# Fitting a nanobody to an MPN domain

A phenylalanine projecting from a surface loop was the landmark of this site on an MPN domain-containing protein from the FCB group of bacteria. A second aromatic residue and a glutamate flanked it, and a helix lay nearby. The structures were modeled and the binding effects calculated, with neither checked by experiment.

Target sequence: MDTVEVDTAAWERIEVHALKDYPEECCGLLIQTAEGDAVVHPCENIQNKLHEQDPETHPRTPKTAYRMDDLQVARVLKETEDAGGRLSVIYHSHIDCDAYFSEEDQNAAQFFGEPAYPGVTYLVVSVVDRKIENRKAFAWSDATSQFEEVPLKLV

Starting nanobody: QVQLVESGGGLVQAGGSLRLSCAASGSTFLIRGMGWYRQAPGKQRELVAVISRGGRTKYADSVEGRSTISSDNAKNTVYLQLSSLKPEDTAVYYCNAIIPGPGGYGGSRSYWGQGTQVTVSS

This is the structural model for those sequences.
Amino acid sequence: MDTVEVDTAAWERIEVHALKDYPEECCGLLIQTAEGDAVVHPCENIQNKLHEQDPETHPRTPKTAYRMDDLQVARVLKETEDAGGRLSVIYHSHIDCDAYFSEEDQNAAQFFGEPAYPGVTYLVVSVVDRKIENRKAFAWSDATSQFEEVPLKLV
Amino acid sequence: QVQLVESGGGLVQAGGSLRLSCAASGSTFLIRGMGWYRQAPGKQRELVAVISRGGRTKYADSVEGRSTISSDNAKNTVYLQLSSLKPEDTAVYYCNAIIPGPGGYGGSRSYWGQGTQVTVSS
């Protein structure tokens, strides 16, 4: 698996977002423009709204789960596609626990045994006691048919 | 926003064949799978066939061996070829498109067409 490169300024914006939302999980998108620029789109974590509306279907709160607003995401991705860019990273934070890719993350990242977003890296940011503790990147492995941890490098 | 338009339904004699088509428009680049469901009068909607963007397929037992789902990804169109049709295949056939959520706790979004009637006479 090749090392995933993330622009340092983009990472810093992701850090700010994760710290701002603590103790709730943050989430968002990193776009690579056609010109090669990295653009961070913080997204609203609507998990609290889902939990409040139907706690039996959505028993988790935004402290342990995230869900992006589908319309917000669709707008960003359409604008990206129209401008010749690509979605490079989907990120979220974990609160007071390690950066790992759970079974739920695996299930959400694939459809019918294929990546839901081909070529996309998932970035998990661990925030413990209001501080960035760790970060890990996960990319699709054809060999194992799931997402596996890959090396991450800031550039 | 995805819109789905089905075509190809109609009246056919038992033993005959039909080819259903479904064209998707709108934010189609997000679609990871398309398929066909059907609903006969007084019955629940049931899966007929599904195809992923990568070409993986699944068929309901009731139509396996008598149906073929295929796609033209460049045209954002999925086809269902039905053969050896029986009166019990009479139903409204609905096209379906799946857009997975972008990760996390939550599900995929389904889009549905308005349906196309298939009637198989004895």

Numbering runs sequentially along each chain, without an antibody scheme. All mutations were in the nanobody, whose binding loops are CDR1, CDR2 and CDR3. Each trial was compared with the parent sequence, the best design up to that point.

## Trial 1: L30I/R56S/G101Y

In CDR1, L30 touched target L77, while G101 in CDR3 grazed target A108 and Y117. R56 in CDR2 lay along target F112–E114, hydrogen-bonding to the G113 backbone and forming a salt bridge with E114. Predicted affinity fell sharply, and no reliable binding mode emerged. Serine lacks arginine's reach and charge, a plausible cost, although the mutations could not be judged separately.

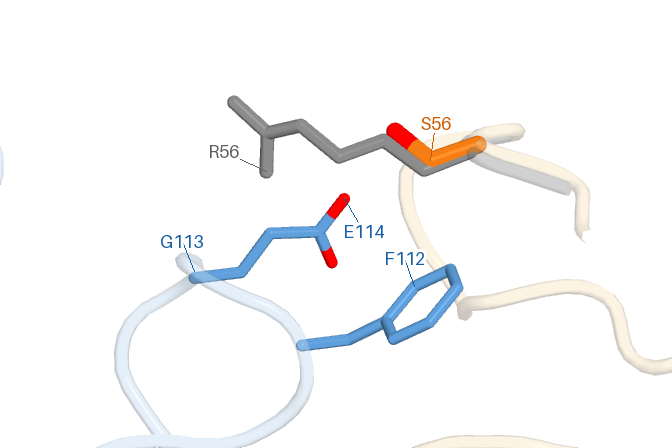
R56S is overlaid on the parent's pose beside target F112, G113 and E114, with the old side chain gray, the new one orange and target residues blue. Only one of the repeated predictions is pictured each time, with dashes for its possible hydrogen bonds; the text counts only contacts that most of the models share.

## Trial 2: R56F/G103V/Y105K

R56 was again replaced, along with two CDR3 residues. G103 had brushed target Y66, A108 and Y122, and Y105 had rested on target A65 and E104 while pairing backbones with Y66. The calculation strongly disfavored the combination and left its placement uncertain. Phenylalanine cannot form a salt bridge, and valine may have restricted a flexible turn.

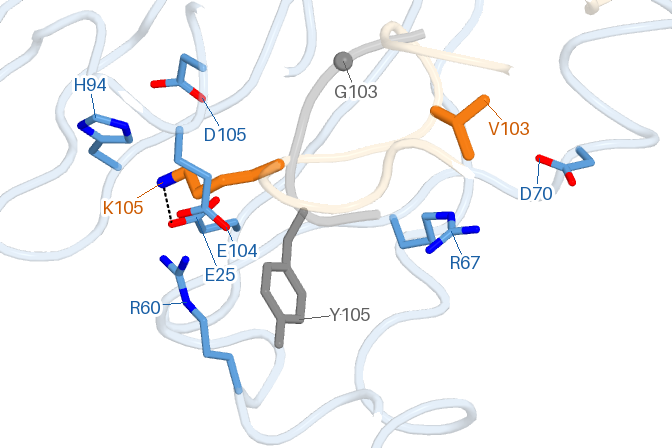
Y105K and G103V are shown with target residues including R60, R67 and E104.

## Trial 3: Y105T

Here only the tyrosine lying against target A65 and E104 was changed. Predicted affinity rose, and this became the parent sequence. Threonine kept the backbone pairing with target Y66 and added hydrogen bonds to that backbone and to target Q47. A small hydroxyl-bearing side chain apparently suited this polar edge better than a large ring.

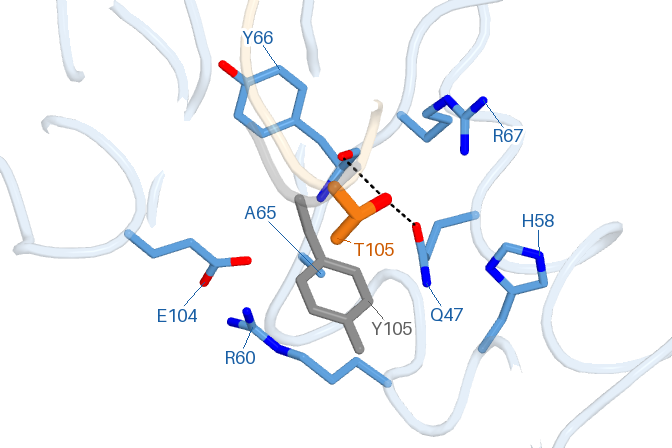
Y105T is shown with target residues including Q47, A65 and Y66.

## Trial 4: R32Y/S52H/G103P

R32 in CDR1 lay against target F111, A116 and P118 and paired with E114. S52 in CDR2 touched target F112 and hydrogen-bonded to E114, while G103 skimmed target Y66 and A108. The set was computed to be highly unfavorable, with no dependable pose. Replacing two partners of the glutamate may have been responsible, as may stiffening CDR3 with proline.

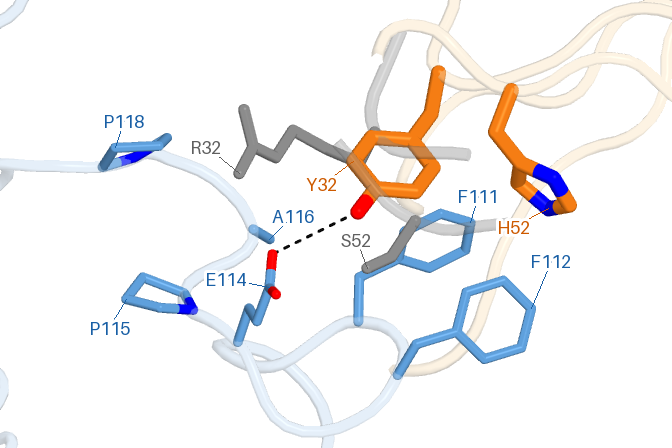
R32Y and S52H are shown with target residues including F111, F112 and E114.

## Trial 5: F29L

F29 in CDR1 spanned L77, K78 and E81 on the target helix. With leucine there, predicted affinity fell steeply. Leucine reached only K78, the neighboring L30 slid off target L77, and P100 in CDR3 lost its hydrogen bond to target Y117. The broad ring probably held the loops in position.

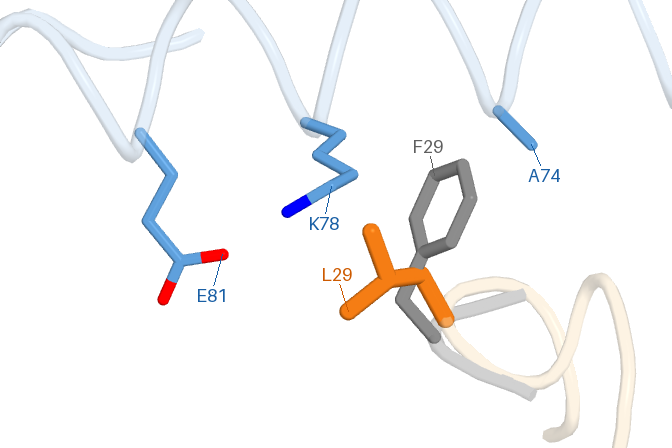
F29L is shown near target A74, K78 and E81, with the parent overlaid on the new pose.

## Trial 6: G101L/P102I/G104S

In CDR3, G101 made only glancing contact, P102 sat against target M68, V73 and Y117, and G104 hydrogen-bonded through its backbone to target Y66. The calculation favored these mutations, which joined Y105T in the parent sequence.

L101 now lay against target R67 and D70. I102 kept proline's contacts, extended to target Y66 and I90, and paired backbones with M68, probably using the amide hydrogen that proline lacks. S104 touched target A65 and bonded to the Y66 backbone, while T105 shifted to target R67. Fuller hydrophobic packing and backbone pairing likely helped, but no single mutation could be credited.

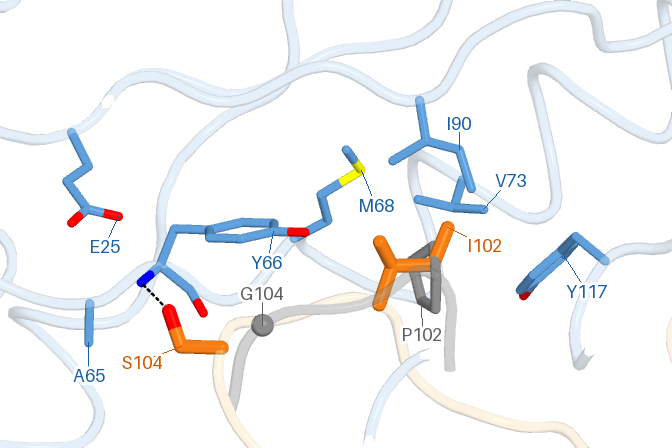
P102I and G104S are shown with target residues including Y66, M68, V73 and I90.

## Trial 7: F29W/K58R/S104Y

F29 covered the target helix, K58 in CDR2 touched target F112, and S104 bonded to target Y66. Predicted affinity fell. Tryptophan missed target L77, arginine still touched F112, and tyrosine reached target R60 but gave up serine's extra hydrogen bond. Either enlarged aromatic position may have fitted less well.

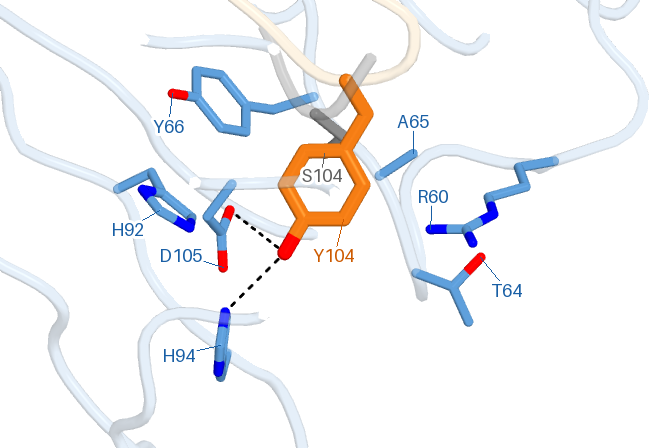
S104Y is shown with target residues including R60, A65 and Y66.

## Trial 8: L30V

L30 in the parent sequence touched target A74 and L77. Shortening it was computed to be unfavorable. Valine retained only L77, suggesting that leucine's length helped it bridge the helix surface.

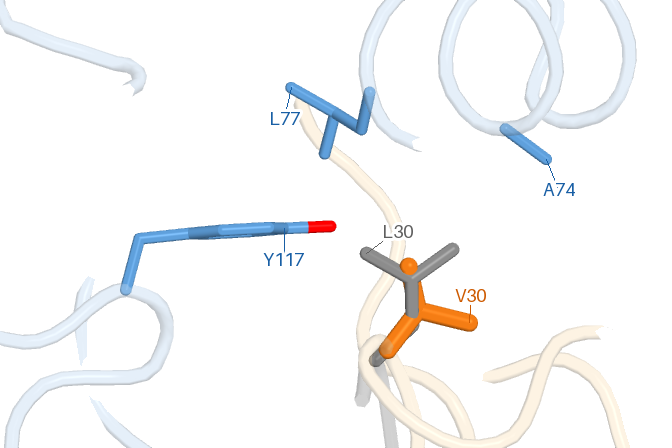
L30V is shown with target A74, L77 and Y117.

## Trial 9: F29W/R32S/G54K

F29 lay on the target helix, R32 engaged the target loop from F111 to P118, and the backbone of G54 in CDR2 bonded to target E114. The calculation disfavored the variant. Tryptophan gained a hydrogen bond to target E81 but left K78, and lysine formed a salt bridge with target D142. These gains may not have offset serine's loss of the E114 salt bridge.

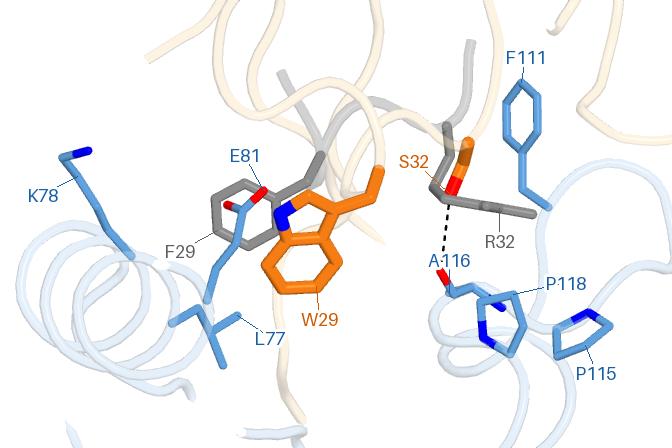
R32S and F29W are shown with target residues including L77, E81, F111 and A116.

## Trial 10: L30Y/K58V/S104G

L30 touched target A74 and L77, K58 met target F112, and S104 adjoined target A65 and Y66. Predicted affinity declined. Valine still met F112, but tyrosine traded A74 for target Y117, and F29 lost target L77 and K78. Glycine kept only the backbone pairing with Y66. A disturbed helix contact and the missing hydroxyl were both possible causes.

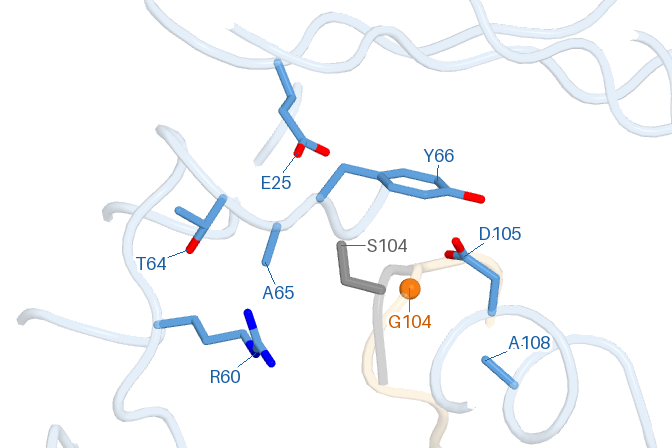
S104G is shown with target residues including T64, A65 and Y66.

## Trial 11: L30I/R56N/L101D

L30 rested on the target helix, R56 on target F112–E114, and L101 on target R67 and D70. The combination was computed to be unfavorable. Aspartate made a salt bridge with R67, but isoleucine lost target A74, and asparagine reached only F112. The new charge pair apparently could not make up for the lost contacts.

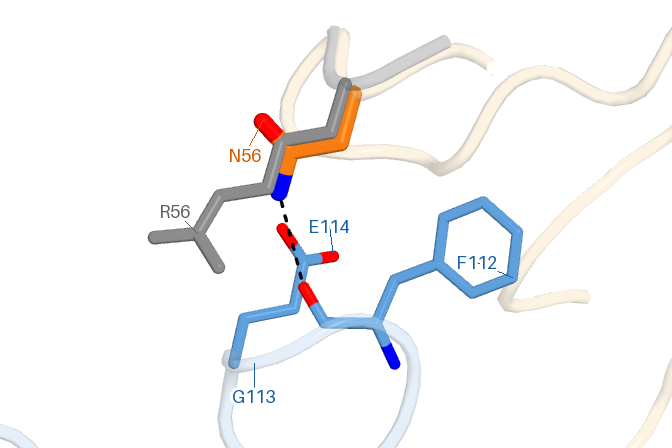
R56N is shown with target F112, G113 and E114.

## Trial 12: R32S/R56K/L101A

Both arginines paired with target E114, and L101 touched target R67 and D70. Predicted affinity fell once these were replaced. Neither serine nor lysine formed the salt bridge, and alanine reached only R67. Positive charge alone may not have substituted for arginine's geometry, although lysine was not tested by itself.

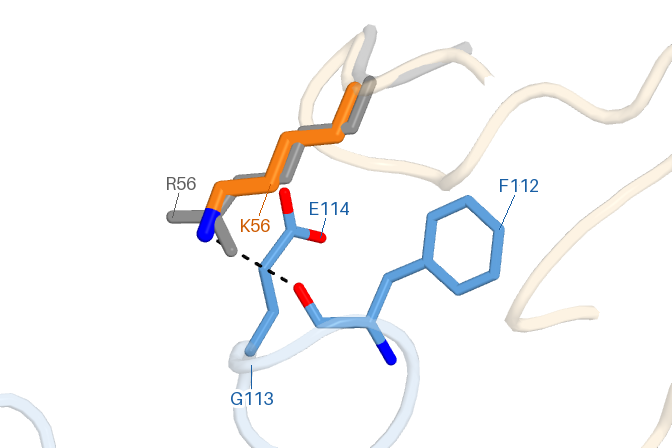
R56K is shown with target F112, G113 and E114.

## Trial 13: S108T

S108 in CDR3 had no consistent contact with the target. The calculation was essentially indifferent to threonine, so serine stayed. A new contact with target F111 may have been balanced by the loss of T105's backbone bond to target R67.

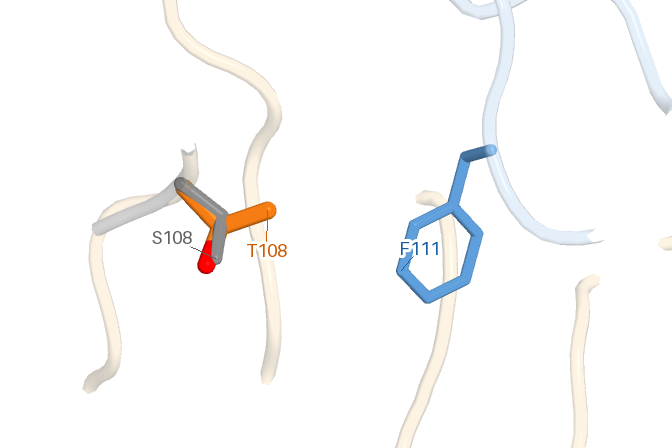
S108T is shown with target F111.

## Trial 14: P100G

P100 rested on target A116 and hydrogen-bonded through its backbone to target Y117. Glycine was strongly disfavored by the calculation. It hardly met Y117, while R32 lost its salt bridge to target E114 and L30 left target L77. Proline's rigidity probably organized the interface beyond its own contacts.

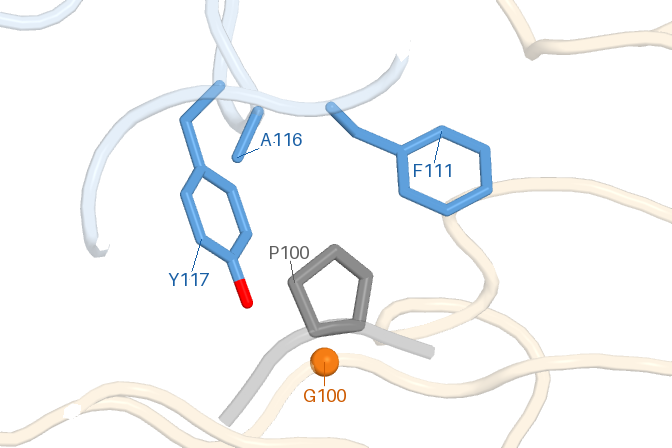
P100G is shown with target F111, A116 and Y117.

## Trial 15: G106R

The backbone of G106 in CDR3 bonded to target R67. Predicted affinity was about unchanged with arginine, and glycine was retained. Arginine gave up that bond and lay against target N107, apparently an even exchange.

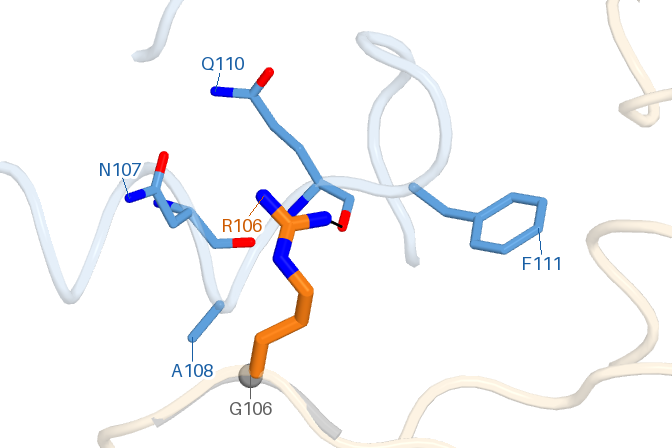
G106R is shown with target N107, A108, Q110 and F111.

## What the predictions favor

The best design came from trial 6 and carried G101L/P102I/G104S/Y105T. Its predicted affinity was far above the starting nanobody's, and its interface was modeled with confidence.

Final nanobody: QVQLVESGGGLVQAGGSLRLSCAASGSTFLIRGMGWYRQAPGKQRELVAVISRGGRTKYADSVEGRSTISSDNAKNTVYLQLSSLKPEDTAVYYCNAIIPLIGSTGGSRSYWGQGTQVTVSS

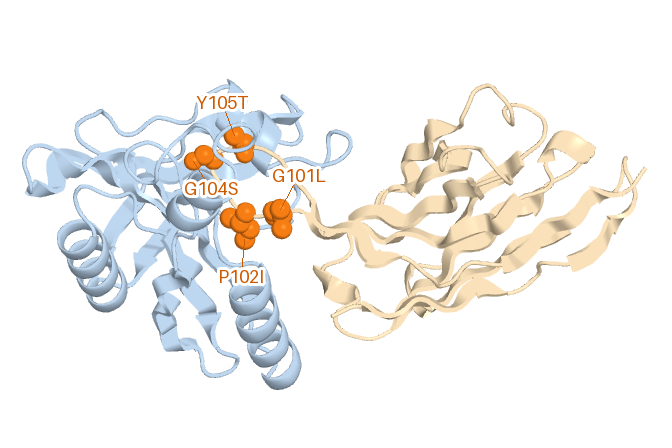
The final complex shows the target in pale blue, the nanobody in pale orange and its mutated side chains as orange spheres.

On the target helix, the predictions favored nanobody F29 and L30, and shrinking either one was computed to be unfavorable. Around target F111, F112 and E114, they favored nanobody R32 and R56, supported by S52, though these were only ever mutated in combinations.

In CDR3, the predictions favored a rigid proline at 100, followed by aliphatic residues at 101 and 102, the latter reaching the hydrophobic patch of target M68, V73, I90 and Y117. Small hydroxyl-bearing residues at 104 and 105 suited the backbone of target Y66 and R67. Nanobody positions 106 and 108 tolerated the substitutions tried. The changes to avoid were loosening the loop at 100, trimming the side chains on the helix, and giving up the arginines that met target E114.